# An antibody Fv against a DUF2158 protein

The binder covered a surface of a DUF2158 domain-containing protein from Paracoccaceae made of the N-terminus, a polar loop between strands, and a hydrophobic patch around a short helix. All structures were computed, and every effect came from comparing predicted interfaces, not from measurement.

Target: MKVELGSVVYLKSGGPLMTVEELGEHADARCAWFVDLAVQREWFALAALQPQDPPKAGVASPAKKVVK

Starting Fv: VH: QVQLPESGPRLVKPSETLSLTCSVSGESISSGYSSWTWIRQHPGKGLEWIGNILPSGSTSYSPSLKTRLTISIDTSKNQFYLRLNSATAADTAVYYCARMTRYYDYESDEVIQMVVWGQGTTVTVSS VL: DIVMTQSPLSLPVTPGEPASISCRSSQSLLNSNGLTFLDWYLQKPGQSPQLLIYLVSNRASGVPDRFSGSGSGTYFTLKISRVEAEDVGVYYCMQSLSRHSTFGQGTKVEIK

The two are predicted to dock like this:
Amino acid sequence: MKVELGSVVYLKSGGPLMTVEELGEHADARCAWFVDLAVQREWFALAALQPQDPPKAGVASPAKKVVK
Amino acid sequence: QVQLPESGPRLVKPSETLSLTCSVSGESISSGYSSWTWIRQHPGKGLEWIGNILPSGSTSYSPSLKTRLTISIDTSKNQFYLRLNSATAADTAVYYCARMTRYYDYESDEVIQMVVWGQGTTVTVSS
Amino acid sequence: DIVMTQSPLSLPVTPGEPASISCRSSQSLLNSNGLTFLDWYLQKPGQSPQLLIYLVSNRASGVPDRFSGSGSGTYFTLKISRVEAEDVGVYYCMQSLSRHSTFGQGTKVEIK
């Protein structure tokens, strides 16, 4: 298993969910996340990141959002 | 599996542009972990790294060739290219393309590295 | 440029005996992420090069365990525990720490 562009990850020590925006040549990735409304970006070693597993197929969402 | 045939003219005249194509089969050239690399080997000499291009379009060039060198990618043709302007006899070499891959495998907690090489194509720069 | 210097440049060997090749870099190949970006390649006669060892000591897929790599910082060693006839060729170290990679000059291994 490996991280890809668009993968959701977090630091193994904890912290916010981040999106992988770029994969580097040194087993690193540039990740983005928000603090309030401001986007933050930093490079992390892939070894320091934990990928978030996607939900399994067939797991129902509790409810759809109603837009009104 | 992945194959990387090089193609282009075998003979280039001095001052003209040396142009080569690497055709990638068995994998999309847009793969996120691969760097698409050119390497050459002069007659009877060792390997010389020329430059690479990443799927992002980012390039890196050998300083000795940088002023004459362009590496580019065409994702619709699944190819990447070498252009070396103002060729001289010193550019006579076997030219290789290579896919260099490095990623972190979360099951083994290891960085995995792999390289696939083309077969090489000989280019002679001569009158 | 990071300069890579190999020794020896020519290495005549007897099958069944060990062989050792050294590679020295003009600056440390250790990255801030704890990895050291030093690889070894073998080019057998008439063939394209092939990856042999990556990140100092990891054998590439299909590489026999008689090959091993070690070292740190600026000094690295490739060892063949018992040379076989198929191991002849030119061995190169390469650094991929900097934005542009560089190869060593090569070490030609041949049967004496």
């Amino acid at each position: 298993m490996k991280v890809e562009l668009g993968s959701v990850v977090y630091l193994k020590s904890g912290g916010p969910l981040m999106t992988v925006e770029e994969l580097g040549e040194h087993a690193d990735a540039r990740c983005a996340w928000f603090v309030d409304l401001a986007v933050q970006r930093e490079w992390f070693a892939l070894a320091a990141l934990q990928p978030q597993d996607p939900p399994k197929a067939g797991v129902a969402s509790p409810a759809k959002k109603v837009v009104k | 599996q992945v194959q990387l045939p090089e193609s282009g003219p075998r003979l280039v005249k001095p001052s003209e542009t040396l142009s080569l194509t690497c055709s990638v089969s068995g994998e999309s050239i847009s793969s996120g972990y691969s760097s698409w690399t050119w390497i050459r080997q002069h007659p009877g000499k060792g390997l010389e790294w020329i430059g690479n291009i990443l799927p992002s379009g980012s390039t890196s060039y050998s300083p000795s060739l940088k002023t004459r060198l362009t590496i580019s990618i065409d994702t619709s043709k699944n190819q990447f290219y070498l252009r070396l302007n103002s060729a001289t006899a010193a550019d006579t070499a076997v030219y290789y393309c290579a896919r260099m891959t490095r990623y972190y495998d979360y099951e083994s907690d290891e960085v995995i590295q792999m390289v696939v090489w083309g077969q090489g194509t000989t280019v002679t720069v001569s009158s | 440029d990071i300069v890579m210097t190999q020794s020896p440049l020519s290495l005549p060997v007897t099958p069944g005996e060990p062989a050792s090749i050294s590679c020295r870099s003009s600056q440390s190949l250790l990255n801030s992420n704890g990895l050291t970006f030093l690889d070894w390649y073998l080019q057998k006669p008439g063939q394209s090069p092939q990856l042999l060892i990556y990140l100092v000591s990891n054998r590439a897929s299909g590489v026999p365990d008689r090959f091993s790599g070690s070292g740190s910082g600026t000094y690295f060693t490739l060892k063949i525990s018992r040379v076989e006839a198929e191991d002849v060729g030119v061995y190169y170290c390469m650094q991929s720490l900097s934005r542009h990679s560089t190869f060593g000059q090569g070490t030609k291994v041949e049967i004496k």

Numbering is sequential along each chain. Binder residues are marked HC (heavy chain) or LC (light chain); unmarked residues are the target's. At the start, CDR-H3 reached from M1 and K2 across L46 and A47 to A27, CDR-H2 met E25, and the light chain gathered around H26. Each candidate was made from, and compared with, the best design so far, the reference.

## Candidate 1

With HC R102->I, LC N31->Y and LC L97->F, the design ranked better and became the reference. In CDR-H3, isoleucine traded arginine's hydrogen bond to the E25 backbone for packing against E25 and A27. In CDR-L1, tyrosine rested on H26, which asparagine had only grazed, plausibly a good ring-to-ring fit. LC F97 kept its backbone bond to H26. Elsewhere, HC S56 gained a hydrogen bond to E22, and LC R99 a salt bridge to E25.

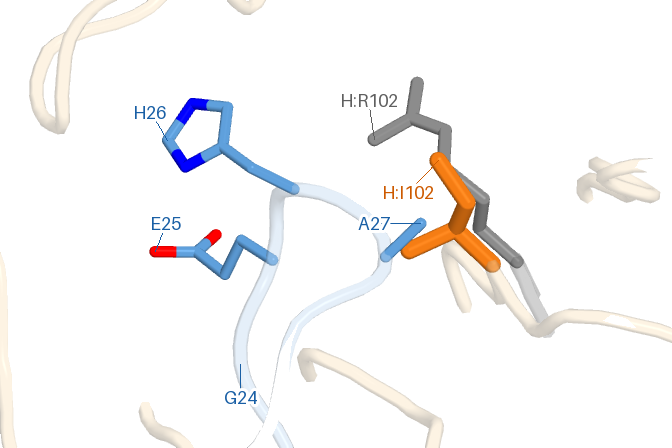
HC R102->I beside E25 and A27, with the old side chain gray, the new one orange and target residues blue. The close-ups each come from a single predicted structure, whose polar contacts are dashed; the description keeps to bonds found in a majority of the models.

## Candidate 2

The swaps HC L54->G, LC N33->S and LC S98->D ranked worse. Glycine removed CDR-H2 packing on E25, and the shorter serine lost asparagine's bond to the H26 backbone. LC D98 only brushed H26. HC S35 picked up E25, but the LC R99 salt bridge and the HC D105 bond to M1 disappeared.

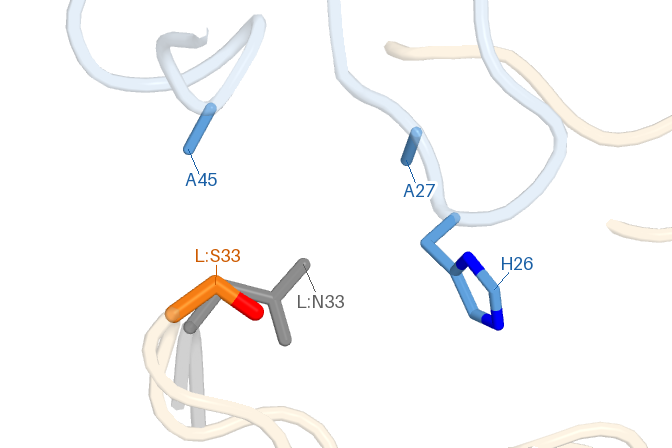
LC N33->S with H26, A27 and A45.

## Candidate 3

HC I102->R, HC Y103->D and LC Y31->S had a strongly negative predicted effect. Arginine recovered its bond to the E25 backbone, but the small polar replacements for the tyrosines lost hold of K2 and H26. HC D105 and HC Y106 also lost their hydrogen bonds to M1, suggesting a loosened grip on the N-terminus.

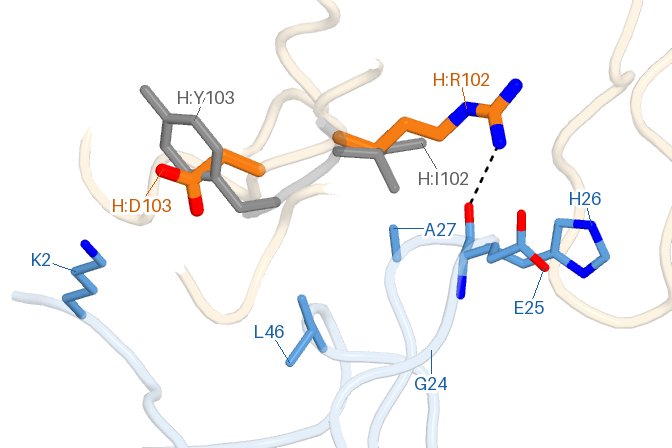
HC I102->R and HC Y103->D with K2, E25 and A27.

## Candidate 4

Combining HC Y106->L, LC Y31->R and LC F97->D ranked far lower. No reliable pose emerged, so the new contacts could not be read. HC Y106 had spanned M1, K2, V3, L49 and P51 while hydrogen-bonding to the L46 and L49 backbones, work that leucine, lacking ring and hydroxyl, would struggle to reproduce. Both light-chain rings near H26 went too.

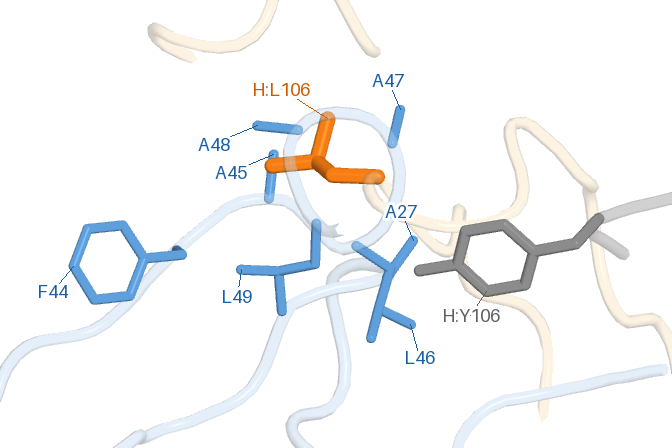
HC Y106->L, laid onto the earlier design's pose, near L46, A47 and L49.

## Candidate 5

LC Y31->S, LC F97->Y and LC S98->L were predicted to impair binding severely, and the binder's placement became uncertain. Losing the LC Y31 ring from H26 was a plausible cause, although the added hydroxyl or the leucine, at a previously non-contacting CDR-L3 position, could have contributed.

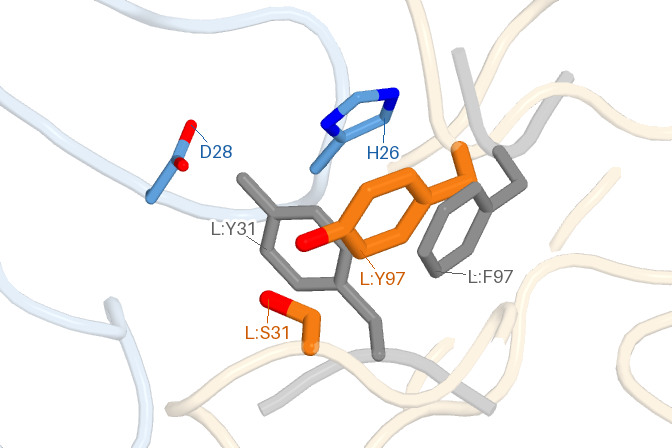
LC Y31->S and LC F97->Y with H26 and D28.

## Candidate 6

A candidate carrying HC S35->I, HC Y103->N and HC Y104->E ranked much worse, with no dependable pose. The tyrosines had covered K2 and the helical L46 and A47, and glutamate probably suited that nonpolar pair poorly. Isoleucine also added bulk where serine had just reached E25.

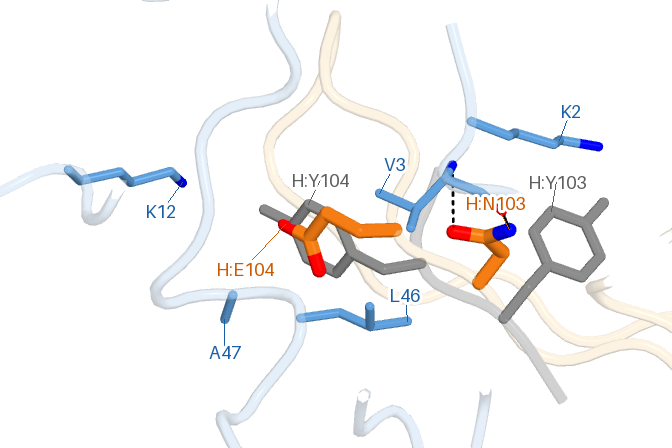
HC Y104->E and HC Y103->N with K2, L46 and A47.

## Candidate 7

With HC D105->S, LC S96->D and LC F97->M, the Fv was expected to be a weaker binder. Both CDR-L3 positions still bonded to H26 through their backbones. The clearer change was at M1: serine lost aspartate's hydrogen bond, and HC Y106 let go too. HC E107 gained a bond to M1, while HC S56 lost E22.

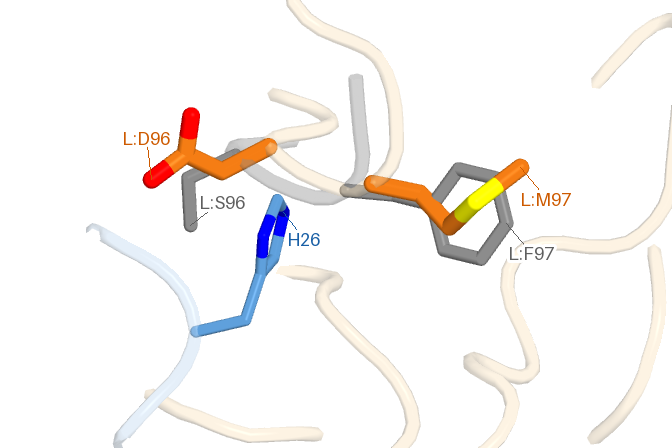
LC S96->D and LC F97->M beside H26.

## Candidate 8

HC G32->Q, HC Y33->F and HC Y106->H ranked lower. In CDR-H1, glutamine added contacts with L5 and L23, while phenylalanine lost tyrosine's bond to the V3 backbone. The smaller histidine retained L49 and P51 but gave up the N-terminus and L46, and HC D105 also lost M1. New bonds from HC Y104 and HC D109 to K12 apparently did not compensate.

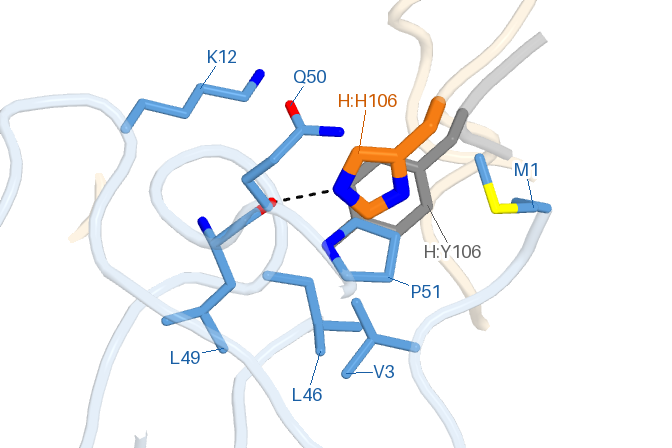
HC Y106->H with M1, V3, L46, L49 and P51.

## Candidate 9

HC G32->D, HC N52->R and HC Y104->L left the ranking about the same, and the reference stood. Leucine still covered L46 and A47, suggesting that a ring was optional there. Arginine turned a hydrogen bond with E25 into a salt bridge, but LC R99 lost its own. Aspartate bonded to the L5 backbone while sitting near the like charge of E4.

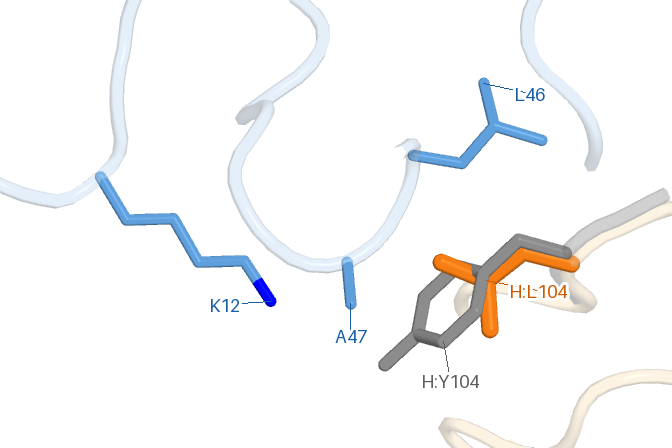
HC Y104->L with K12, L46 and A47.

## Candidate 10

The predicted effect of HC Y33->G, HC D109->E and HC M114->E was positive, and all three were carried forward. Glycine gave up tyrosine's packing on K2, V3 and L23 and its bond to V3, and neither CDR-H3 glutamate held a steady contact. The contacts did not explain the gain, but HC Y33 was evidently dispensable here.

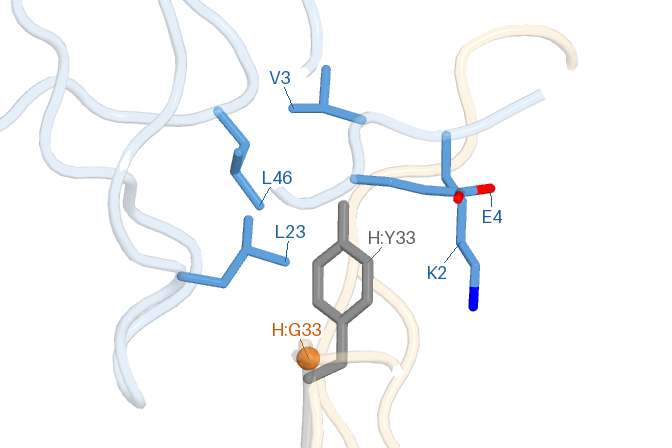
HC Y33->G with K2, V3 and L23.

## Candidate 11

HC Y106->W, LC Y31->S and LC S96->A ranked far worse. Tryptophan preserved the packing but lost the hydrogen bonds to M1 and L46, so bulk alone may not have sufficed. Serine hardly reached H26, which LC Y31 had both covered and hydrogen-bonded. Alanine kept the backbone bond to H26.

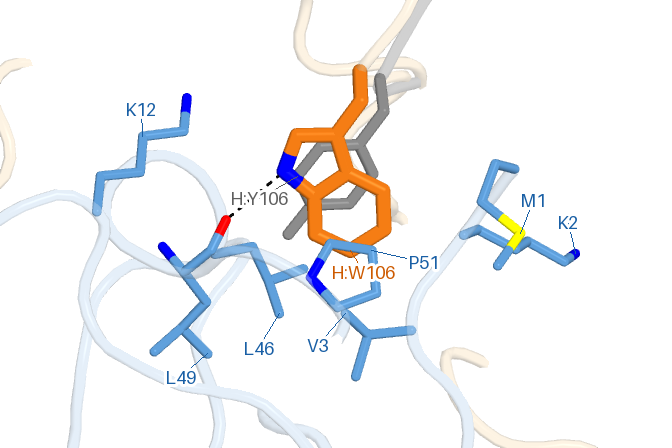
HC Y106->W with M1, V3, L46, L49 and P51.

## Candidate 12

Together, HC Y104->L, HC V111->L and LC Y31->D were predicted to impair binding. HC L111 still met A27, but HC L104 held only L46, and aspartate lost H26. HC I102 also slipped off E25, and HC Y106 off L49. Since HC L104 had been tolerated in candidate 9, the missing light-chain ring seemed the likelier cause.

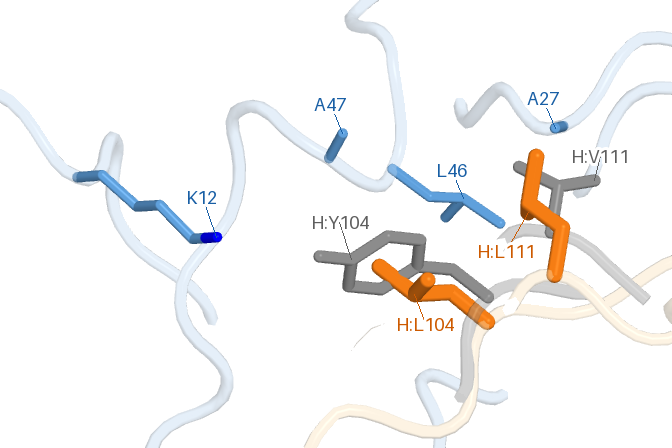
HC Y104->L and HC V111->L with A27, L46 and A47.

## Candidate 13

HC G33->N, LC R99->K and LC S101->K ranked level with the reference and were not kept. Asparagine only skimmed K2 and L23. The salt bridge to E25 moved along CDR-L3 from LC R99 to LC K101, apparently an even exchange.

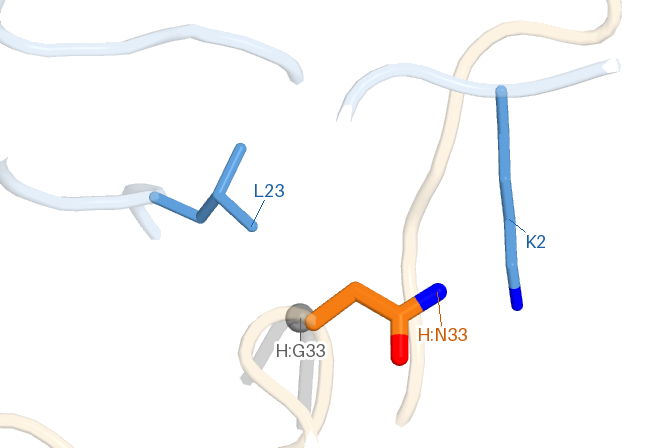
HC G33->N near K2 and L23.

## Candidate 14

With HC Y104->F, HC E107->D and LC S101->K, the Fv was expected to be a stronger binder and became the reference. Phenylalanine covered L46 and A47 without needing a hydroxyl. Aspartate bonded to the M1 backbone, where glutamate had made no lasting contact. Lysine again formed a salt bridge with E25, this time with LC R99 left in the sequence. Either new polar contact could have helped.

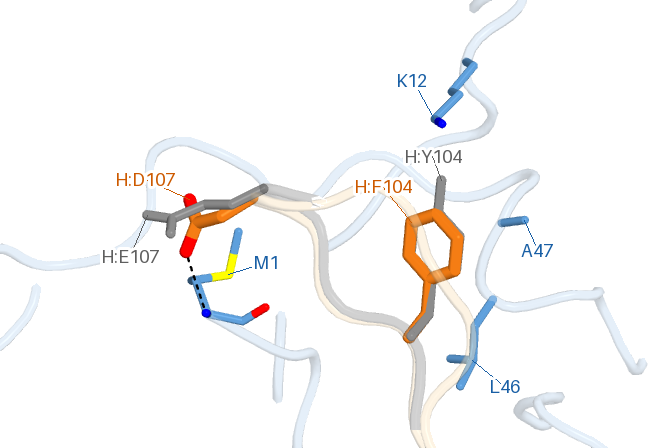
HC Y104->F and HC E107->D with M1, L46 and A47.

## Candidate 15

HC D105->V, LC L35->M and LC F97->D ranked much lower. Valine's side chain could not replace aspartate's bond to M1, and HC Y106 lost its bond to L49. Methionine added packing on A27. LC D97 kept the backbone bond to H26, though a new charge near the acidic E25 and D28 may have been costly.

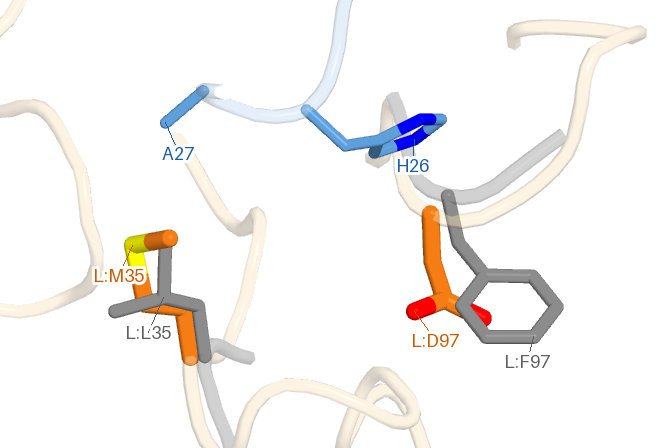
LC L35->M and LC F97->D with H26 and A27.

## Candidate 16

The predicted effect of HC Y103->D, HC F104->Y and HC V111->Y was roughly neutral, so the reference stayed. Unlike in candidate 3, aspartate remained against K2 and formed a salt bridge, so this swap was not always harmful. The tyrosines maintained packing on L46, A47 and A27, while HC I102 lost E25 and HC Y106 its bond to L49.

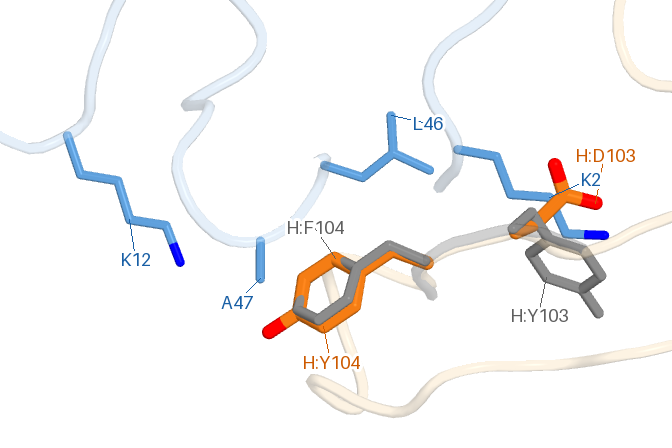
HC F104->Y and HC Y103->D with K2, L46 and A47.

## Candidate 17

HC I102->D, HC F104->L and HC Y106->K ranked far lower, and no trustworthy pose was found. Aspartate replaced a hydrophobe beside the acidic E25, and lysine replaced the ring lying among M1, V3, L49 and P51. Both charges looked less suitable than the leucine.

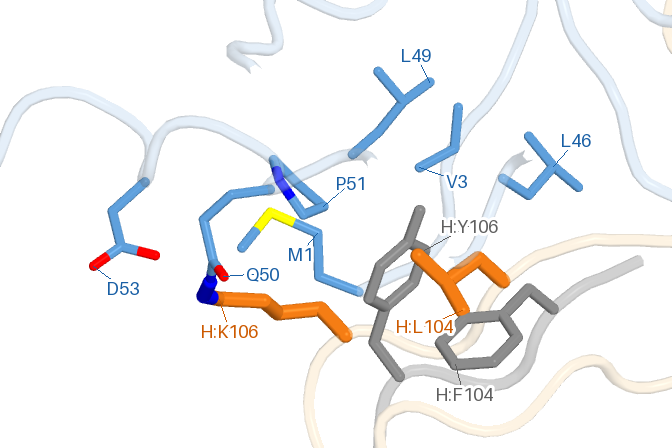
HC Y106->K and HC F104->L with M1, V3, L46, L49 and P51.

## What this target asks of a binder

The best design was candidate 14, which included the swaps of candidates 1 and 10. It ranked far better than the start, with a confidently predicted interface.

Final Fv: VH: QVQLPESGPRLVKPSETLSLTCSVSGESISSGGSSWTWIRQHPGKGLEWIGNILPSGSTSYSPSLKTRLTISIDTSKNQFYLRLNSATAADTAVYYCARMTIYFDYDSEEVIQEVVWGQGTTVTVSS VL: DIVMTQSPLSLPVTPGEPASISCRSSQSLLYSNGLTFLDWYLQKPGQSPQLLIYLVSNRASGVPDRFSGSGSGTYFTLKISRVEAEDVGVYYCMQSFSRHKTFGQGTKVEIK

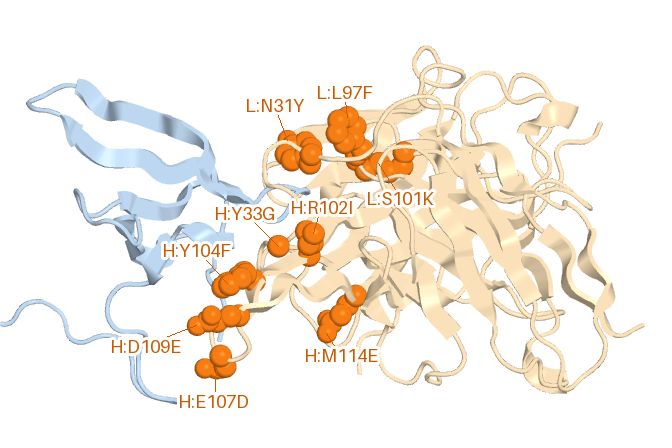
The final complex, with the target pale blue, the binder pale orange and side chains that differ from the start as orange spheres.

Swaps always came in groups, so individual roles remained inferences. The predictions favored tyrosine at HC 106, joining the N-terminus to L46, L49 and P51, and at LC 31, against H26. Every candidate that replaced either tyrosine ranked lower. LC N33 and LC F37 also engaged H26, as did the backbones of LC S96 and LC F97, with phenylalanine preferred at the latter.

The modelled interface also favored aspartates at HC 105 and HC 107 for the M1 backbone, a hydrophobe at HC 104 for L46 and A47, and isoleucine at HC 102 for E25 and A27. E25 suited HC N52, HC L54 and a positive partner such as LC K101. HC 33 could be small, HC 103 could meet K2 with tyrosine or sometimes aspartate, and HC 111 tolerated a larger ring.

The predictions argued against removing either key tyrosine, losing the hydrogen bonds to M1, or placing charges at HC 102, HC 104, HC 106 or LC 97.